# Mutating a minibinder against an ArsR family regulator

The starting design is a 68-residue, three-helix minibinder whose first two helices lie against an ArsR family transcriptional regulator from Eubacteriales.

Target: MADKEFLLYLQECFDRCKPIFIALGDEVRLAIITALARTALTGPPPDPSHPKGLSVKEITNTTRLSRPAISHHLKILKNAGLVDSVQTGTSNIYHLTFDPSIEMLYKLSAALYEIRKESEAAAPFAPAEKFIV

Starting design: SLSPEEREELKRRVRELIDLARERIERGEITRGERPAIHVLVAVLANAVGDPDLIRRADELRRLIERQ

Here is the predicted structure of the unmutated complex.
């Protein structure tokens, strides 16, 4: 059985990831993230001074979503630490701020893997399902 | 919530993203340090959409990354 200290650590990892899961629980926000990720992957290597990204207008056009509140969704994503913006001229350019979120997701995944290993050693199990990272 | 048509477009774009990531990794255009981040992003998107084909493709990308 996992000890109390490990279970408290697991709970803290989950609590830190909770805003990420909430932010990704909306299909419009999934579409926005997908568009930003494609932009990041289709150009030259990232430059912290000039991150690759999209304006609100570009996000609207690229996703072809008829949602009136793309800016509202971007605020939710920014508050969850998944995007940030840089002002270039008169436009705000949104880009993924993915590295800190990846670290938190890795920590949660590693903790869950340790629990699964202990469960397999201690009790009969149904076949494992892969359903997260 | 997305219409059925918009949801299918989201699935296509996530699939295209996975395929793009795989192509760039195969071409050596993605550093070893960047590969885990790309996999996690793709896996999260595939699972949040909940499409079995996308989940399978994300897992294939993970296996490709692990072979290197």

Binder helix 1 runs along the target helix bearing Glu27, Thr34, Arg38 and Leu41. Binder helix 2 reaches a largely hydrophobic patch including target Phe98, Ile102, Leu105 and Tyr106.

Every structure and binding effect here is computed, not measured. Mutations are always made in the binder, on the incumbent, meaning the best design so far.

## Design 1

Problem: Arg62Phe replaces a helix 3 residue with no steady target contact. What is the predicted verdict?

Solution: Unfavorable, with much weaker binding expected. No reliable pose emerges, so contacts cannot explain the loss. The starting design remains the incumbent.

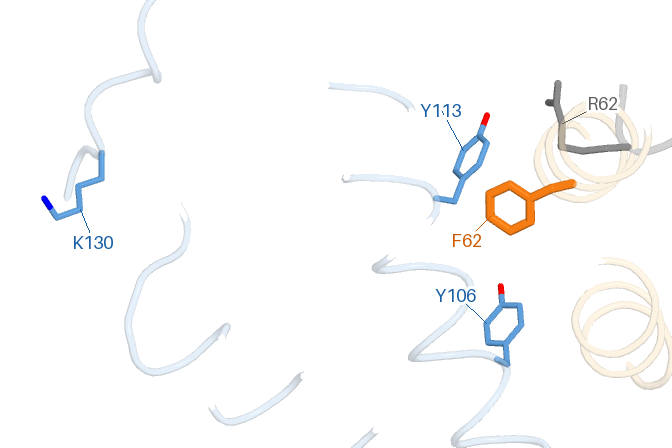
Arg62Phe with target Tyr106, Tyr113 and Lys130; close-ups show old side chains gray, new ones orange and target residues blue. These views use one predicted model apiece and draw its polar contacts as dashes; the text follows the consensus of the predictions, so the two can differ.

## Design 2

Problem: Arg13 in helix 1 hydrogen-bonds to the backbone of target Thr62 and lies near target Arg64. Val44 in helix 2 packs against target Leu24. Which way do Arg13Glu and Val44Ala shift predicted affinity?

Solution: Upward, making this the incumbent. Glu13 only grazes target Thr34, Ala44 grazes target Leu24, and binder Glu16 gains a salt bridge to target Arg38. Relief of repulsion between arginines may help, though neither mutation is tested alone.

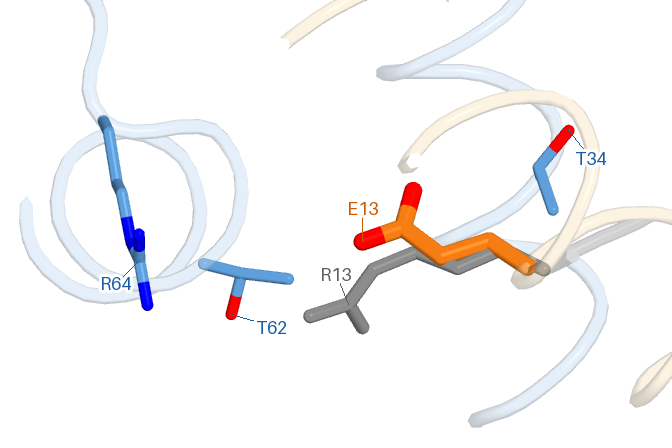
Arg13Glu with target Thr34, Thr62 and Arg64.

## Design 3

Problem: Leu20 in helix 1 rests on target Leu41, while binder Leu41 and Leu45 in helix 2 meet target Phe98 and Ile33, respectively. Should Leu20Phe, Leu41Val and Leu45Ala keep, gain or lose binding?

Solution: A large loss is predicted, with no dependable pose. Shrinking two leucines may hollow out the hydrophobic face, but the phenylalanine could also be responsible.

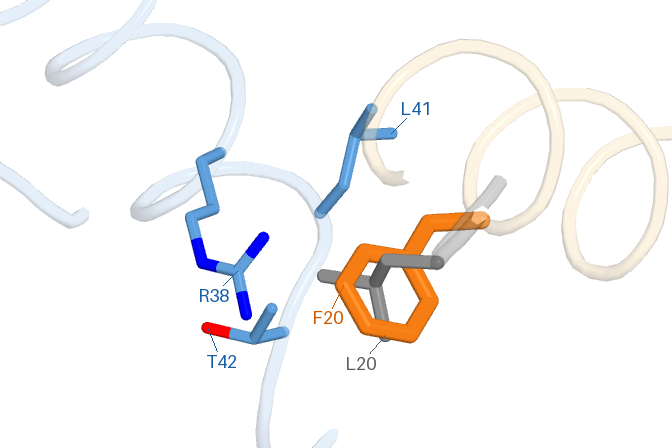
Leu20Phe with target Arg38, Leu41 and Thr42.

## Design 4

Problem: Leu20Met and Leu41Asp replace the leucines touching target Leu41 and Phe98. What is the predicted effect?

Solution: Negative, and strongly so. The binder finds no convincing placement. Aspartate is the likelier cause, since burying a charge among hydrophobic residues is costly.

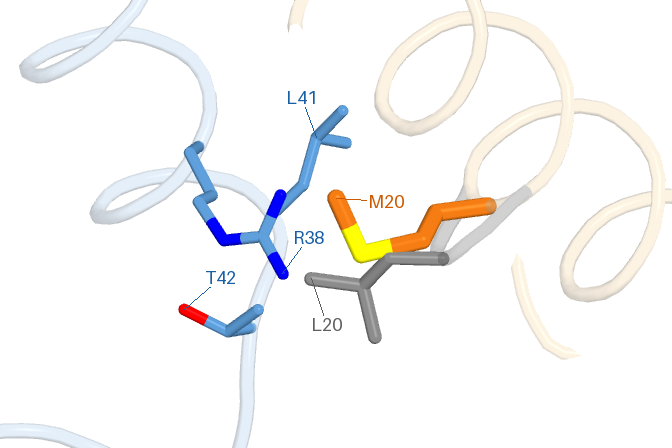
Leu20Met with target Arg38, Leu41 and Thr42.

## Design 5

Problem: Leu2 in the opening loop touches target Glu27, Val14 in helix 1 touches target Thr34, and Ala48 in helix 2 touches target Leu30. Do Leu2Arg, Val14Asn and Ala48Tyr make the binder stick better?

Solution: No, predicted binding is far worse. Arg2 forms a salt bridge with target Glu27, Asn14 loses steady contact, and Tyr48 spreads over target Gly25, Glu27 and Leu30. The pose shifts, making new contacts but pulling binder Leu10 off target Leu30 and binder Leu41 off target Phe98. The bulky tyrosine may force this move.

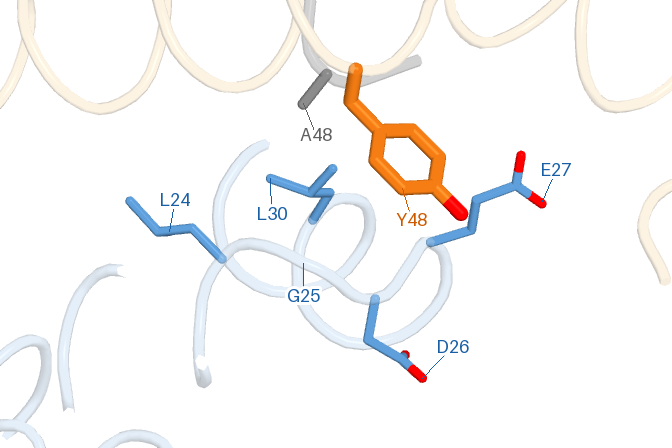
Ala48Tyr with target Gly25, Glu27 and Leu30.

## Design 6

Problem: In helix 2, Val40 contacts target Ile102 and Leu105, and Leu41 contacts target Phe98. Arg62 has no steady partner. Do Val40Ala, Leu41Ile and Arg62Phe outperform the incumbent?

Solution: Yes, this design is predicted to bind better and takes over. Ala40 sits against target Leu105 and Tyr106, Ile41 brushes target Ile33 and Ile102, and Phe62 packs against target Tyr106, Ala110 and Tyr113. Binder Pro36 and Leu45 also gain packing. Arg62Phe alone fared badly in the starting design, so its ring may need the reshaped helix 2 to settle in.

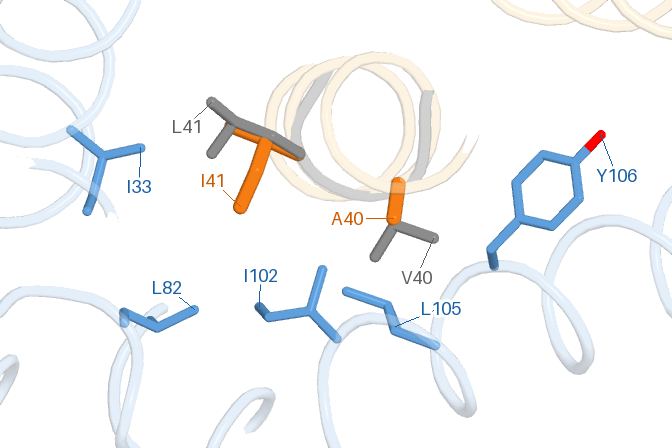
Val40Ala and Leu41Ile with target Ile33, Ile102, Leu105 and Tyr106, the old binder laid onto the new pose.

## Design 7

Problem: Ala37 in helix 2 lies against target Phe98. What is the predicted verdict on Ala37Thr?

Solution: Indifferent, so the incumbent stays. Thr37 contacts target Ile102 instead, and binder Leu45 leaves target Thr34. The site seems to tolerate a slightly larger side chain.

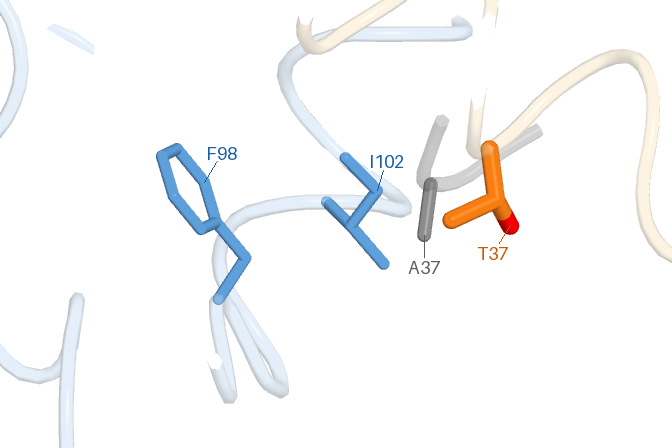
Ala37Thr with target Phe98 and Ile102.

## Design 8

Problem: Glu13 lightly touches target Thr34 and Arg38. Which way does Glu13Tyr move predicted affinity?

Solution: Sharply downward. Tyr13 packs against both residues, and binder Ala44 gains target Leu105, so the contacts do not explain the drop. An acid may simply suit the surroundings of target Arg38 and Arg64 better than tyrosine or the original arginine.

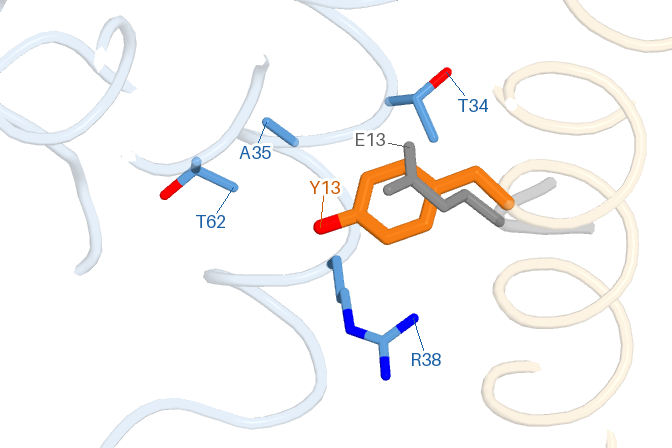
Glu13Tyr with target Thr34, Arg38 and Thr62.

## Design 9

Problem: Arg63 in helix 3 leans on target Tyr113. Is Arg63Glu expected to keep, gain or lose binding?

Solution: It is likely to gain binding, and becomes the incumbent. Glu63 keeps that packing, adds a hydrogen bond to target Tyr113 and forms a salt bridge with target Lys117. Binder Ile55 also reaches target Arg116. The charge reversal probably suits this basic stretch of target helix.

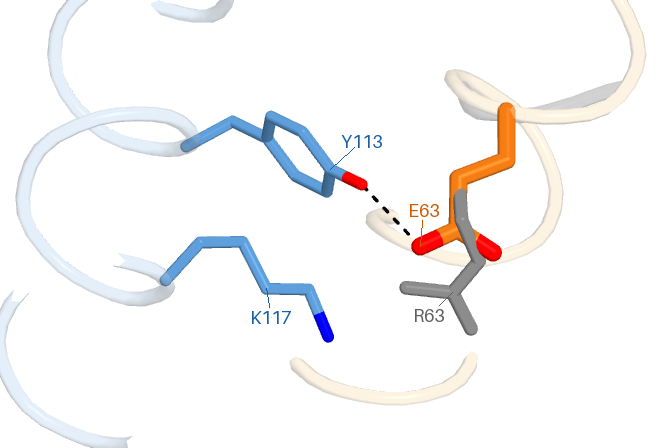
Arg63Glu with target Tyr113 and Lys117.

## Design 10

Problem: Pro36, near the start of helix 2, packs against target Tyr106. What is the predicted effect of Pro36Ile?

Solution: Negative, by a wide margin. Ile36 still meets target Tyr106, but binder His39 loses its hydrogen bond to target Ser109. Proline's rigid ring may set the helix geometry in a way isoleucine cannot.

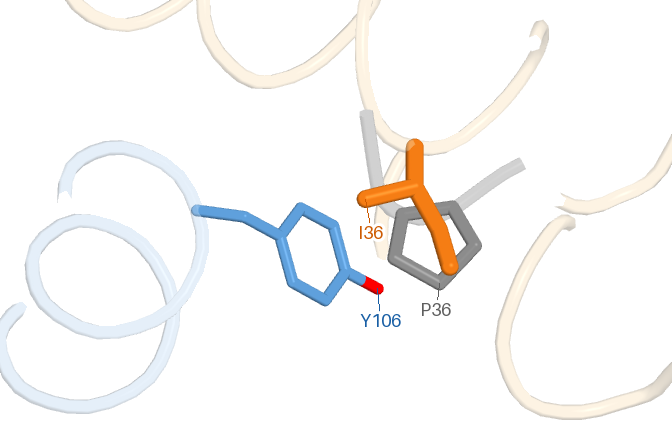
Pro36Ile with target Tyr106.

## Design 11

Problem: Ala37 now touches both target Phe98 and Ile102. Does Ala37Thr make this incumbent stick better?

Solution: No, predicted binding stays roughly where it was. Thr37 keeps only target Ile102, and binder Leu17 slips off target Thr34. Neither lost contact appears essential.

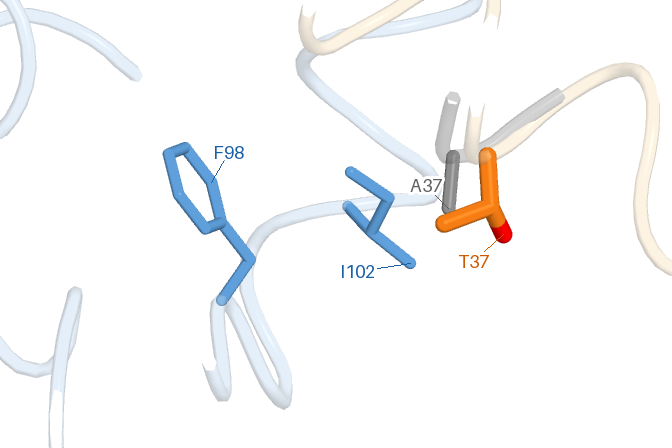
Ala37Thr with target Phe98 and Ile102.

## Design 12

Problem: Glu6 in helix 1 has no steady target contact, while Pro36 meets target Tyr106. Do Glu6Gln and Pro36Ile outperform the incumbent?

Solution: No, they fall far short in the prediction. Gln6 hydrogen-bonds to target Glu27, and Ile36 stays on target Tyr106. Pro36Ile alone did similar harm, making it the probable cause.

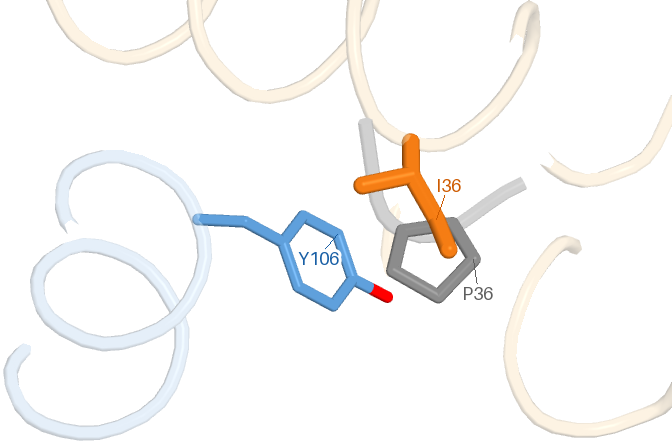
Pro36Ile with target Tyr106.

## Design 13

Problem: Arg12 in helix 1 has no steady partner, and Ala37 touches target Phe98 and Ile102. What is the predicted verdict on Arg12Ala with Ala37Thr?

Solution: Indifferent, leaving the incumbent in place. Ala12 also lacks a partner, Thr37 keeps target Ile102, and binder Leu17 loses target Thr34. This mirrors Ala37Thr alone, suggesting Arg12 contributes little.

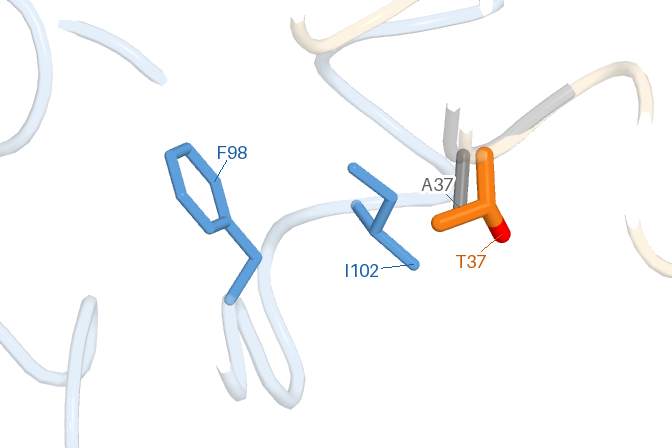
Ala37Thr with target Phe98 and Ile102.

## Design 14

Problem: Ala21 in helix 1 grazes target Leu41. In helix 3, Phe62 contacts target Tyr106, Ala110 and Tyr113, and Glu66 hydrogen-bonds to target Tyr106. Where do Ala21Val, Phe62Ile and Glu66His send predicted affinity?

Solution: Downward. Val21 still grazes target Leu41, Ile62 keeps only target Tyr113, and His66 merely brushes that tyrosine. Binder His39 and Ile55 lose target Ser109 and Arg116, respectively. Helix 3 probably loosens its hold, though no single mutation can be blamed.

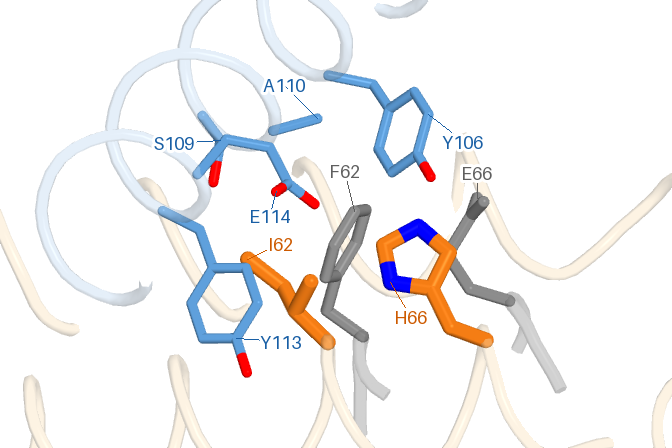
Phe62Ile and Glu66His with target Tyr106, Ala110 and Tyr113.

## Design 15

Problem: Glu6 has no steady partner. Should Glu6Gln alone keep, gain or lose binding?

Solution: It is expected to keep it, and the incumbent stands. Gln6 skims target Arg64 and Leu65, while binder Leu17 loses target Thr34. This neutral result further implicates Pro36Ile in design 12.

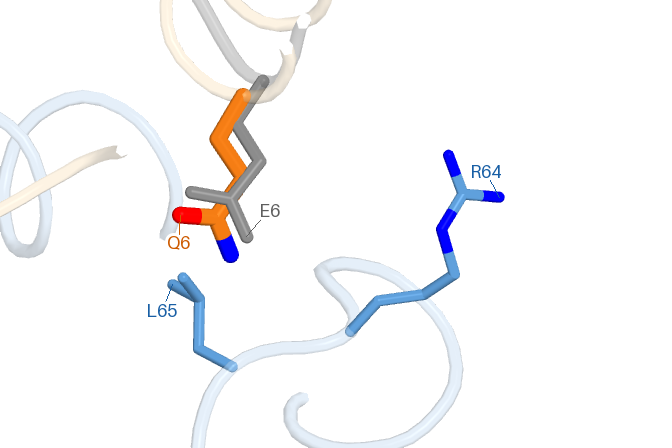
Glu6Gln with target Arg64 and Leu65.

## Design 16

Problem: Leu2 packs against target Glu27 and hydrogen-bonds to it through the backbone. What is the predicted effect of Leu2Met?

Solution: Neutral, so the incumbent holds. Met2 keeps the packing without the hydrogen bond, which may matter little so near the chain's end.

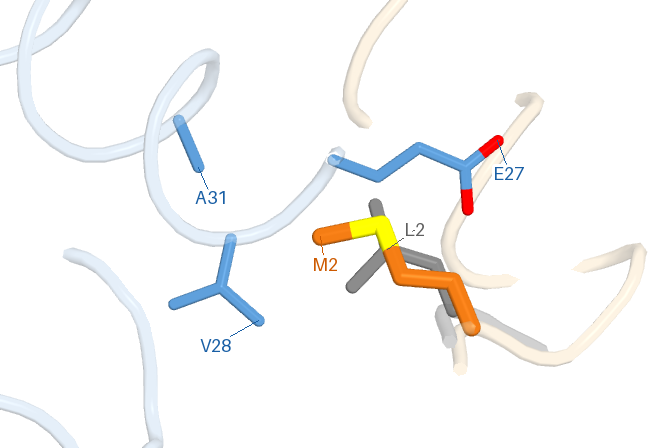
Leu2Met with target Glu27, Val28 and Ala31.

## Design 17

Problem: Leu20 rests on target Leu41 and Thr42. Does Leu20Met make the binder stick better?

Solution: No, modelled binding barely changes, and leucine stays. Met20, similarly sized and hydrophobic, keeps both contacts, though binder Leu17 loses target Thr34. This points toward Leu41Asp as the trouble in design 4, albeit on a different incumbent.

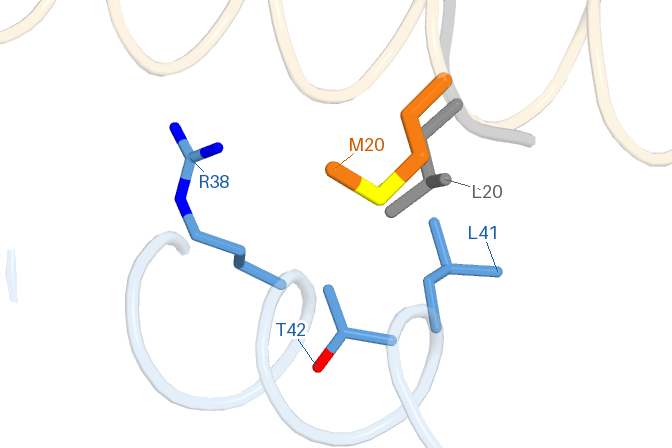
Leu20Met with target Arg38, Leu41 and Thr42.

## Design 18

Problem: Ala40 nestles against target Ile102, Leu105 and Tyr106, and Glu66 hydrogen-bonds to that tyrosine. Do Ala40Leu and Glu66Asp outperform the incumbent?

Solution: No, they are predicted to underperform badly. Leu40 keeps target Ile102 and Leu105 but loses Tyr106, and Asp66 has no steady contact. Binder Leu17, His39 and Ile41 also lose contacts. Leucine may wedge the helices apart, aspartate may be too short, or both.

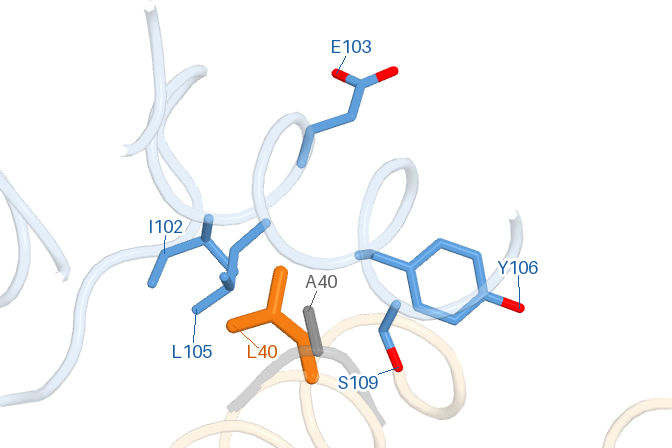
Ala40Leu with target Ile102, Leu105, Tyr106 and Ser109.

## What this target wants

The best is design 9, carrying Arg13Glu, Val40Ala, Leu41Ile, Val44Ala, Arg62Phe and Arg63Glu. Its modelled interface is confident, and its predicted binding far exceeds the starting design's.

Final design: SLSPEEREELKREVRELIDLARERIERGEITRGERPAIHAIVAALANAVGDPDLIRRADELFELIERQ

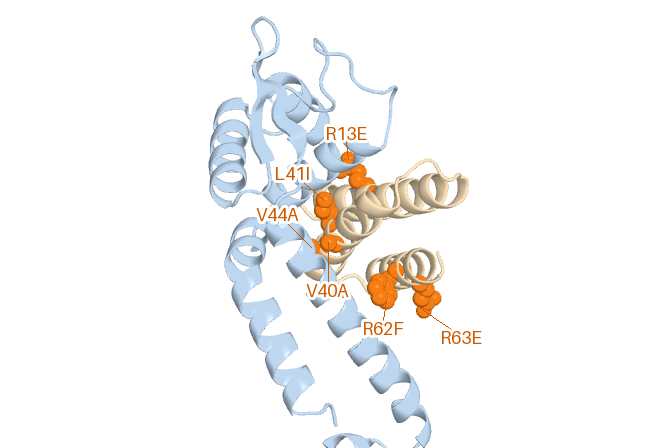
The final complex, with the target pale blue, the binder pale orange and side chains that differ from the start as orange spheres.

The predictions favor a compact hydrophobic face on binder helix 2: Pro36 against target Tyr106, small residues at 40 and 44 over target Leu105, and aliphatic Ile41 and Leu45 against target Ile102 and Ile33. On helix 3 they favor aromatic Phe62 between the target's tyrosines, though only alongside the other mutations it arrived with.

Around this core, they favor acids: binder Glu13 and Glu16 near target Arg38, Glu63 at target Lys117, and Glu66 reaching target Tyr106. Binder positions 2, 6, 12, 20 and 37 tolerate modest changes.

The predictions argue against isoleucine at binder position 36 and tyrosine at 13. Less certainly, since these came in combinations, they disfavor charge at 41, bulk at 40 or 48, and shortening Glu66.